# Side-chain replacements in a minibinder against ankyrin

The target was an ankyrin sequence, possibly a single domain of the protein. Its site combined a loop bearing Pro99 and Trp100, acidic strand residues including Glu8, Glu197, Glu199 and Glu200, and the helical residues Arg174 and Arg178.

Target sequence: MEAEFEGEFETHLTVRLDPRPGTGGAEADESARLERWAERNGLKLTHILLDRGAVPDQPMLTEQGRGSLTGRRSAARLRSAELRAAGFSVVRVKIEAAPWNEDIPRTADEAAALSPVCHFEHHIKLTLSGEPELAVARAVAERHSAHLSRNARRAVQEGRHERFVTQRCRAVGRPQARARLDALLGALGAAGLEVLEVEEEFVVHDDHPAVDAGWIDERTGAPV

Starting binder, 83 residues: MKLTKRQREQLEIIRQLAYRAERERMSPKYEIRIFLRAWRKDGEIVFRIETWVKDSYGEWFLRSWFSPRFDTFDELYEYYQNQ

Co-folded model of the target and the binder:
């Protein structure tokens, strides 16, 4: 692979906590230990709860960096080794390029020349007030190659909570990916849902994409 | 949301500090803009500085990966004072 996507990157390291002895006592201790490790090492810890899928609870460490994909892969390997030496099971490394980086594809032909794991990923933050809005958001997302998730550490507040809709656009250039994002945003708006934030990212490395299996490909024939 | 005169003045200082910090971190070839967002959470007002980046094709992107959140003016002010 010759594209290096020079610029800014975000690395996600997903950790699987040791099997819990029933109601989660030992798992809770491992979660706290991971949190302390992350703090000592300057990494952000997030617990992502997927709306659906084979692996719904995903403790995830996040590290930001600059440079090239080759350099970021090397940094991720070092972090994985450090986590494993500390006794954690690293089950996925995912690296995302900022959309303003070099080498972000502008056409389908450029996208097709890249690794198959490369794709645009859009995160839309919604504020939802309850199950009716959640059901609507889920239905819209499924029609637009997207799925719901939430941060497990963001407890529901008086019936309101933040949700993320994550849209994936494969084998397209950035203008088409933006057109698909605009269509999703339009559908969310038409459904009366309030969008708080929109993020655009480009995935450049993912060593275990099967962790996401079951969110979209098995359940939707979304036309966009 | 309604801010006092003192809060508006402090936020402008913070926005200028945030711009300086983000300018130093970004390649000069990218144009950036700093916006302040505020919203309610659990009955309190929380703040976020948003950095937007214009790419070489003229499109704007939110740089949310690097946009910290703060629960009080004092946390926001202290953070950017130390950048």
């Amino acid at each position: 692979m010759e594209a290096e996507f020079e610029g800014e990157f975000e690395t996600h390291l997903t950790v699987r906590l040791d099997p819990r002895p029933g109601t989660g006592g030992a798992e809770a201790d491992e979660s706290a230990r991971l949190e302390r490790w992350a703090e000592r090492n300057g990494l952000k810890l997030t617990h992502i709860l997927l709306d659906r899928g084979a692996v719904p609870d995903q403790p995830m460490l996040t590290e930001q960096g600059r440079g090239s994909l080759t350099g970021r892969r090397s940094a991720a390997r070092l972090r994985s080794a450090e986590l494993r030496a500390a006794g954690f099971s690293v089950v996925r490394v995912k690296i995302e390029a900022a959309p303003w980086n070099e080498d972000i594809p502008r056409t389908a032909d450029e996208a097709a020349a890249l690794s198959p794991v490369c794709h645009f990923e859009h995160h839309i933050k919604l504020t939802l007030s309850g199950e009716p809005e959640l059901a609507v958001a889920r239905a819209v997302a499924e029609r637009h190659s997207a799925h719901l998730s939430r941060n497990a550490r963001r407890a529901v507040q008086e019936g309101r909570h933040e949700r993320f809709v994550t849209q994936r656009c494969r084998a397209v250039g950035r203008p088409q990916a933006r057109a698909r994002l605009d269509a999703l945003l339009g559908a969310l708006g038409a459904a009366g849902l309030e969008v708080l934030e929109v993020e655009e990212e480009f995935v450049v490395h993912d060593d275990h994409p099967a962790v996401d299996a079951g969110w979209i490909d098995e359940r939707t024939g979304a036309p966009v | 949301m309604k801010l006092t005169k003192r809060q508006r003045e402090q936020l402008e200082i913070i926005r200028q500090l945030a711009y300086r910090a983000e300018r130093e971190r970004m390649s000069p070839k990218y144009e950036i803009r700093i916006f302040l967002r505020a919203w309610r959470k659990d009955g309190e007002i929380v703040f976020r500085i948003e950095t937007w980046v214009k790419d070489s094709y003229g499109e704007w992107f939110l740089r949310s990966w690097f946009s910290p959140r703060f629960d009080t003016f004092d946390e926001l002010y202290e953070y950017y004072q130390n950048q």

All structures and binding outcomes were computed, and none was measured. Throughout, replaced residues belong to the binder and the partners they contact belong to the target.

## Round 1: Positions 37 and 55

Glutamate was tried in place of both Arg37, which grazed Leu196, and Asp55, which packed against Trp100 and formed a salt bridge with Arg174. Compared with the starting design, the variant lost predicted affinity and had no reliable pose. Glutamate preserved the charge at 55, so its extra length or the charge reversal at 37 may have been responsible.

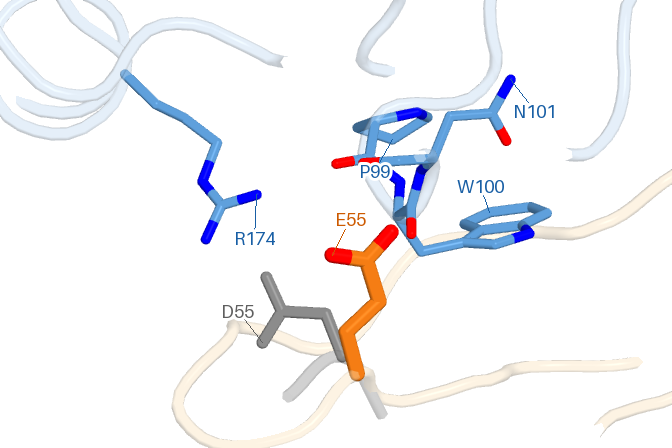
Glutamate in place of Asp55 near target Trp100 and Arg174, with the old side chain gray, the new one orange and target residues blue. The close-ups each come from a single predicted structure, whose polar contacts are dashed; only those that persist from model to model count as bonds in the text.

## Round 2: Positions 25 and 55

Lysine went in place of Arg25, which had a backbone hydrogen bond with target Arg66, and tyrosine in place of Asp55. The pair was a loser for predicted binding, and the pose was uncertain. Tyrosine may have lacked the size and charge suited to Arg174.

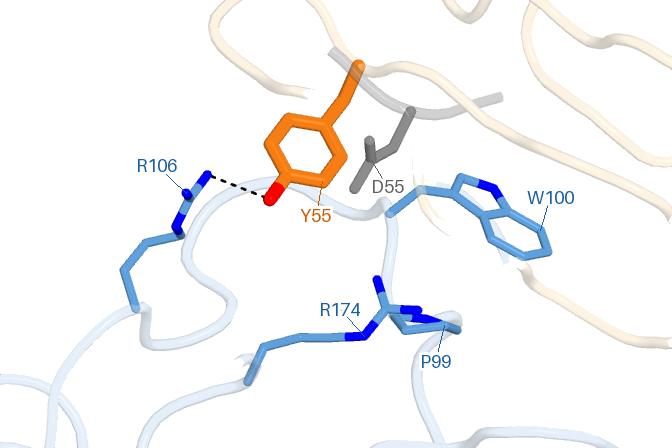
Tyrosine in place of Asp55, with target Trp100, Arg106 and Arg174.

## Round 3: Positions 48 and 57

Glutamate was put in place of Arg48, which paired with Glu197 but lay near the like-charged Lys125, and phenylalanine in place of Tyr57, which rested against Arg106. Predicted binding was impaired, with no dependable pose. Repulsion from Glu197 or removal of the tyrosine hydroxyl could have contributed.

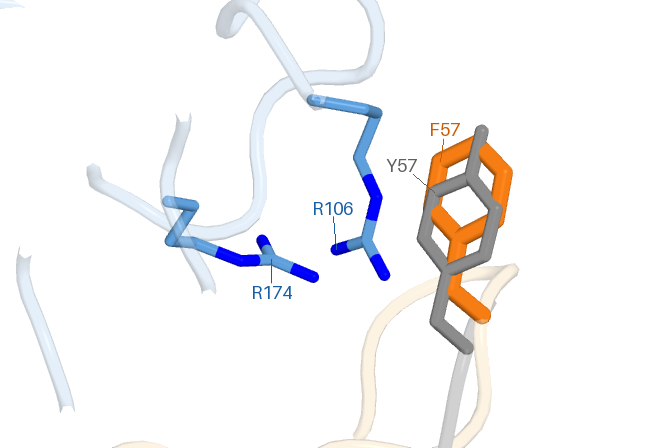
Phenylalanine in place of Tyr57, with target Arg106 and Arg174.

## Round 4: Positions 61 and 69

Glycine went in place of Phe61, which packed against Pro99, Trp100, Arg174, Arg178 and Glu200. Lysine went in place of Arg69, which paired with Glu162 near the positive Lys125 and Arg154. Predicted affinity fell, and the binder could not be placed reliably. Removing such a well-connected ring seemed the likelier cause.

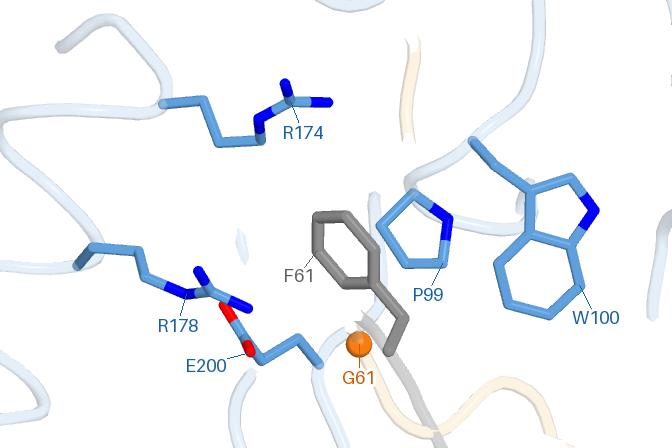
Glycine in place of Phe61, with target Pro99, Trp100, Arg174, Arg178 and Glu200.

## Round 5: Positions 24 and 66

Arginine was tried in place of Glu24 and lysine in place of Phe66, neither of which had a steady target contact. The pair was a winner for predicted binding and became the current lead. Lys66 packed against Glu197 and formed salt bridges with it and Glu199. Arg24 stayed uninvolved, and binder Trp65 lost contact with Glu10. Positive charge plausibly suited this acidic strand, although neither replacement was tested alone.

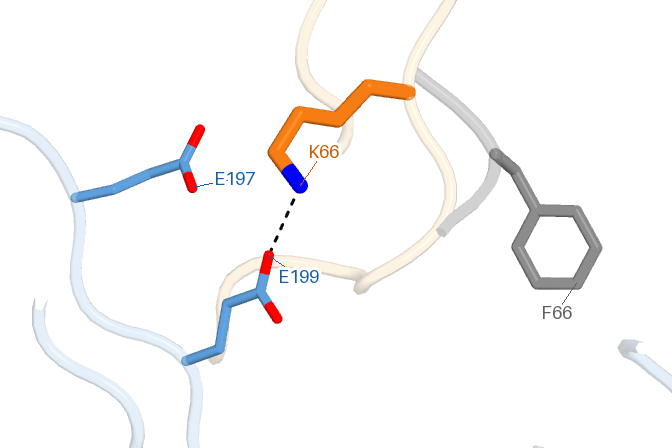
Lysine in place of Phe66, with target Glu197 and Glu199.

## Round 6: Positions 22 and 78

Methionine went in place of Glu22 and serine in place of Glu78, both helical residues without steady target partners. Predicted binding was impaired relative to the current lead, and the pose was uncertain. The contacts offered no explanation.

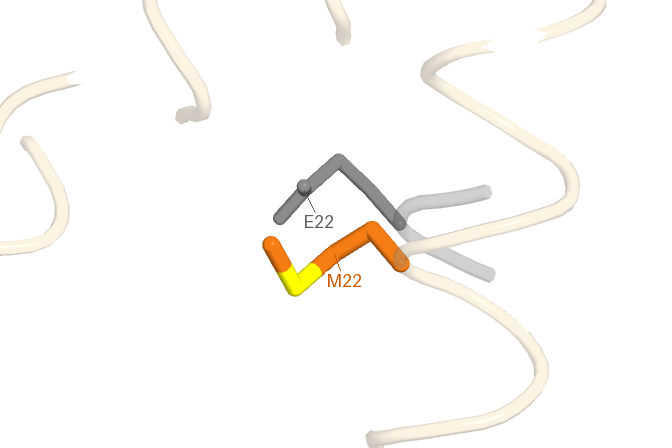
Methionine in place of Glu22, with no target residue near enough to draw.

## Round 7: Positions 44 and 63

Lysine was put in place of Glu44, which had no steady partner, and tyrosine in place of Arg63, which paired with Glu8, packed against Trp100 and lay near the like-charged target Arg66. The variant showed a large loss of predicted affinity and no reliable pose. Tyrosine may have forfeited the salt bridge without supplying enough packing in return.

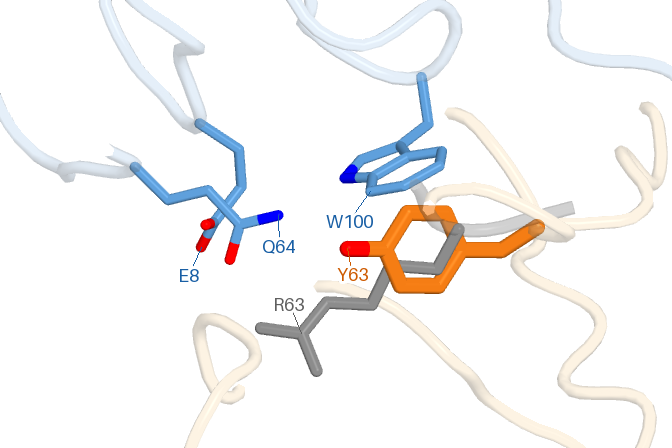
Tyrosine in place of Arg63, with target Glu8, Gln64 and Trp100.

## Round 8: Positions 25 and 59

Tyrosine went in place of Arg25, still hydrogen-bonded to target Arg66, and arginine in place of Glu59, which formed salt bridges with Arg174 and Arg178. The pair was a heavy loser for predicted binding, leaving the pose unresolved. A positive charge facing two arginines was a likely liability.

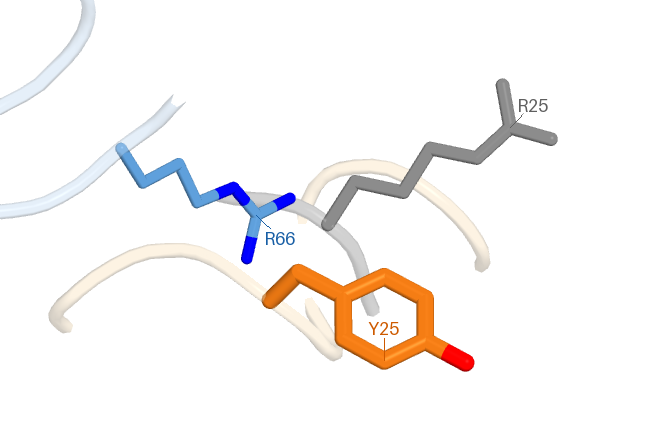
Tyrosine in place of Arg25, with target Arg66.

## Round 9: Positions 47 and 63

Leucine was tried in place of Phe47, which had no steady target contact, and tryptophan in place of Arg63, the partner of Glu8 and Trp100. Predicted binding improved greatly, and this variant became the current lead.

The pose shifted. Trp63 packed against Pro99, Trp100, Glu199 and Glu200 and hydrogen-bonded to the Glu200 backbone, including through its own main chain. Leu47 had no steady partner. Binder Ser27 and Tyr30 reached Glu8, and Ser56 gained a main-chain hydrogen bond with Trp100. The Lys29–Glu102 and Glu59–Arg178 salt bridges were lost, as was Tyr30's hydrogen bond to Trp100. The broad indole may have spanned the target's loop and strand better than arginine or tyrosine, though Leu47 could have helped indirectly.

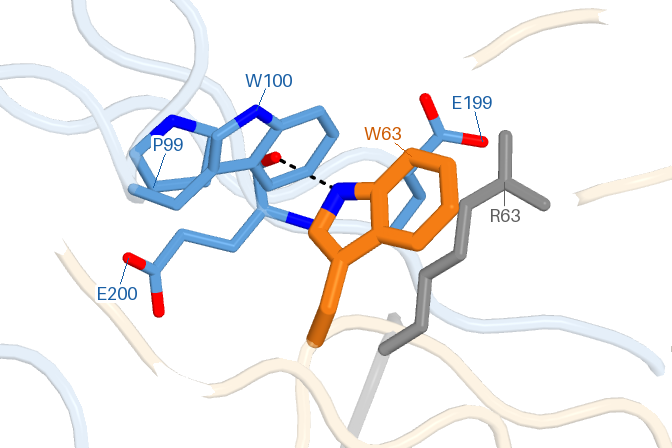
Tryptophan in place of Arg63, with target Pro99, Trp100, Glu199 and Glu200.

## Round 10: Positions 54 and 56

Serine went in place of Lys54, which only brushed Trp100, and asparagine in place of Ser56, which hydrogen-bonded to the backbone of Trp100 and Glu102 and packed against the latter. Against the current lead, predicted affinity dropped sharply, with no dependable pose. Asparagine may have been too large for this close approach between loops.

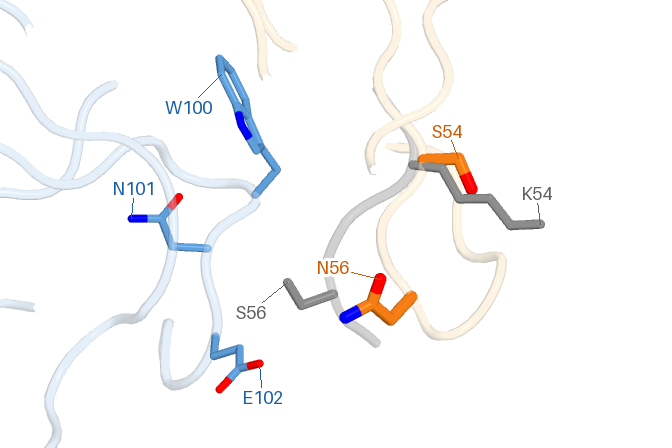
Asparagine in place of Ser56 and serine in place of Lys54, with target Trp100, Asn101 and Glu102.

## Round 11: Positions 30 and 57

Tryptophan was put in place of Tyr30, which packed against Glu8 and Trp100, and glutamine in place of Tyr57, which rested on Arg106 and hydrogen-bonded to the Ile104 backbone. The pair was a loser for predicted binding. The new residues kept only the Trp100 and Arg106 contacts, respectively. Binder Asp55 gained packing against Arg174, but Ser56 lost hydrogen bonds to Trp100 and Glu102. The tyrosines may have helped seat the binder against the target's loop.

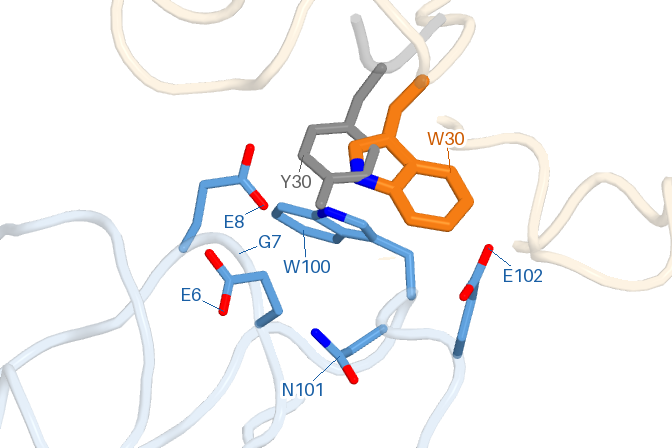
Tryptophan in place of Tyr30, with target Glu8, Trp100, Asn101 and Glu102.

## Round 12: Positions 30 and 66

Histidine went in place of Tyr30, the partner of Glu8 and Trp100, and asparagine in place of Lys66, which by then only packed against Glu197. Predicted binding was severely impaired. His30 kept Trp100 but lost Glu8, and Asn66 still touched Glu197. Removing positive charge near the acidic strand may have mattered, but these modest contact changes did not explain the size of the loss.

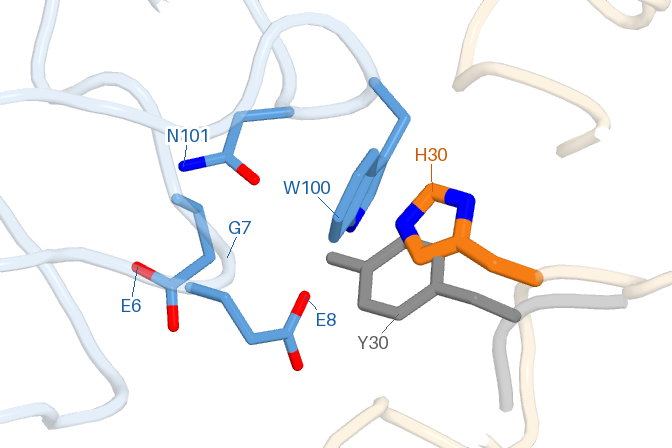
Histidine in place of Tyr30, with target Glu8, Trp100 and Asn101.

## Round 13: Positions 25 and 53

Methionine was tried in place of Arg25, now only skimming Glu8 and target Arg66, and arginine in place of Val53, which packed against Trp100. The variant showed a large loss of predicted affinity and could not be placed reliably. A long, charged side chain probably fitted poorly where valine had met the indole.

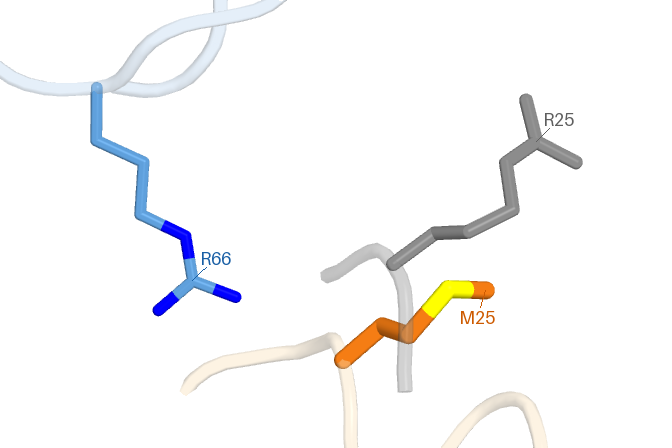
Methionine in place of Arg25, with target Arg66.

## Round 14: Positions 63 and 66

Serine went in place of Trp63, which linked Pro99 and Trp100 to Glu199 and Glu200, and arginine in place of Lys66, which lay against Glu197. The pair was a heavy loser for predicted binding. Ser63 touched only Trp100. Binder Arg66 formed salt bridges with Glu197 and Glu199, Phe61 gained Arg178 and Glu200, and Arg25 regained its hydrogen bond. These additions apparently could not offset the missing indole and the lost Glu200 hydrogen bonds.

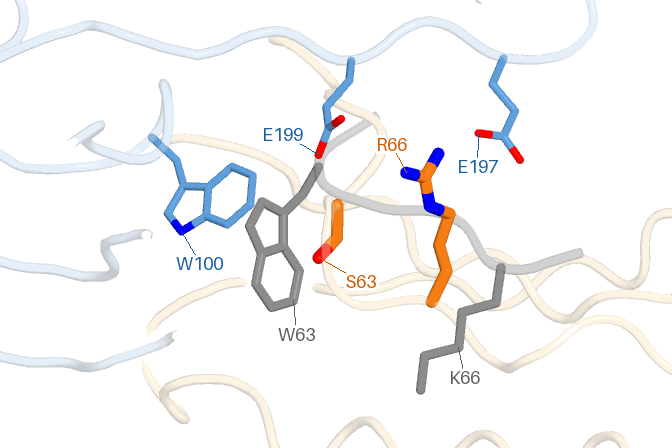
Serine in place of Trp63 and arginine in place of Lys66, with target Trp100, Glu197 and Glu199.

## Round 15: Positions 53 and 61

Isoleucine was put in place of Val53, beside Trp100, and tryptophan in place of Phe61, which packed against Pro99, Trp100 and Arg174. Predicted binding was greatly impaired. Ile53 kept its contact, but Trp61 lost Trp100. Binder Tyr30 lost Glu8 and Ser56 its hydrogen bonds to Trp100, while Met26 and Lys29 gained polar contacts with target Arg66 and Glu102. The added bulk may have disturbed the fit around Trp100.

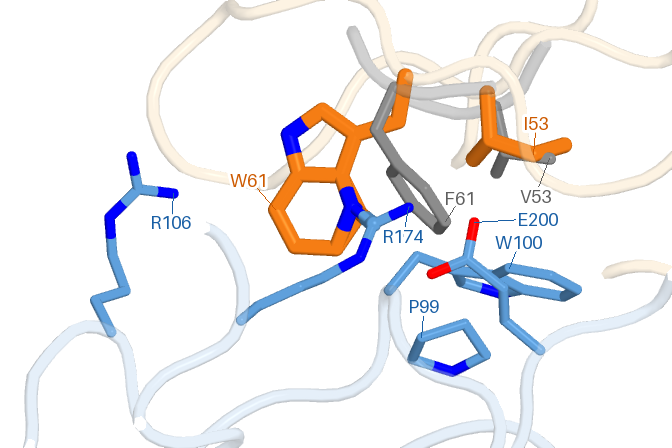
Tryptophan in place of Phe61 and isoleucine in place of Val53, with target Pro99, Trp100 and Arg174.

## Round 16: Positions 5 and 32

Arginine went in place of Lys5 and serine in place of Ile32, neither of which had a steady target partner. The variant gained predicted affinity over the current lead and was retained. Neither new residue made steady contact, so any effect was presumably indirect. Binder Arg25 formed a salt bridge with Glu199, Phe61 reached Glu200, and Ser56 hydrogen-bonded to the Asn101 backbone instead of Trp100. Asp55 lost its packing against Trp100.

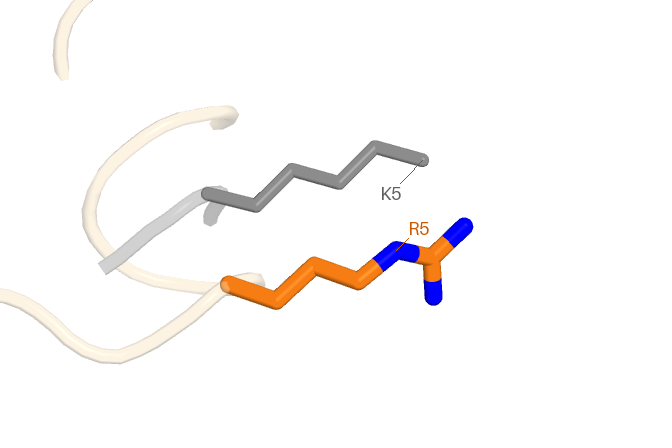
Arginine in place of Lys5, with no target residue near enough to draw.

## The final design and what the target favored

The round 16 variant was the best overall, carrying Arg5, Arg24, Ser32, Leu47, Trp63 and Lys66. Its interface was modelled with confidence, and its predicted binding far exceeded that of the starting design.

Final binder: MKLTRRQREQLEIIRQLAYRAERRRMSPKYESRIFLRAWRKDGEIVLRIETWVKDSYGEWFLWSWKSPRFDTFDELYEYYQNQ

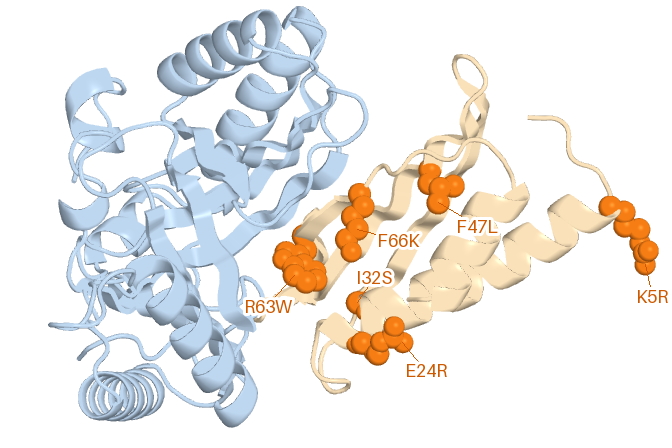
The final complex, with the target pale blue, the binder pale orange and side chains differing from the start as orange spheres.

The predictions favored closely fitted hydrophobic side chains around target Pro99 and Trp100: tryptophan at binder position 63, phenylalanine at 61, valine at 53 and tyrosine at 30. Binder Trp63, Trp65 and Ser67 also made main-chain hydrogen bonds with target Glu200, Val198 and Leu196, as in strand pairing. At the edges, the models favored binder Arg25 and Lys66 beside the acidic strand, Asp55 facing target Arg174, a small serine at 56 and tyrosine at 57 against target Arg106.

The predictions argued against shrinking binder residue 63, resizing 61, enlarging 53, 55 or 56, and placing positive charge at 59 near the target's arginines. Because replacements always came in pairs, each single-position preference remained an inference.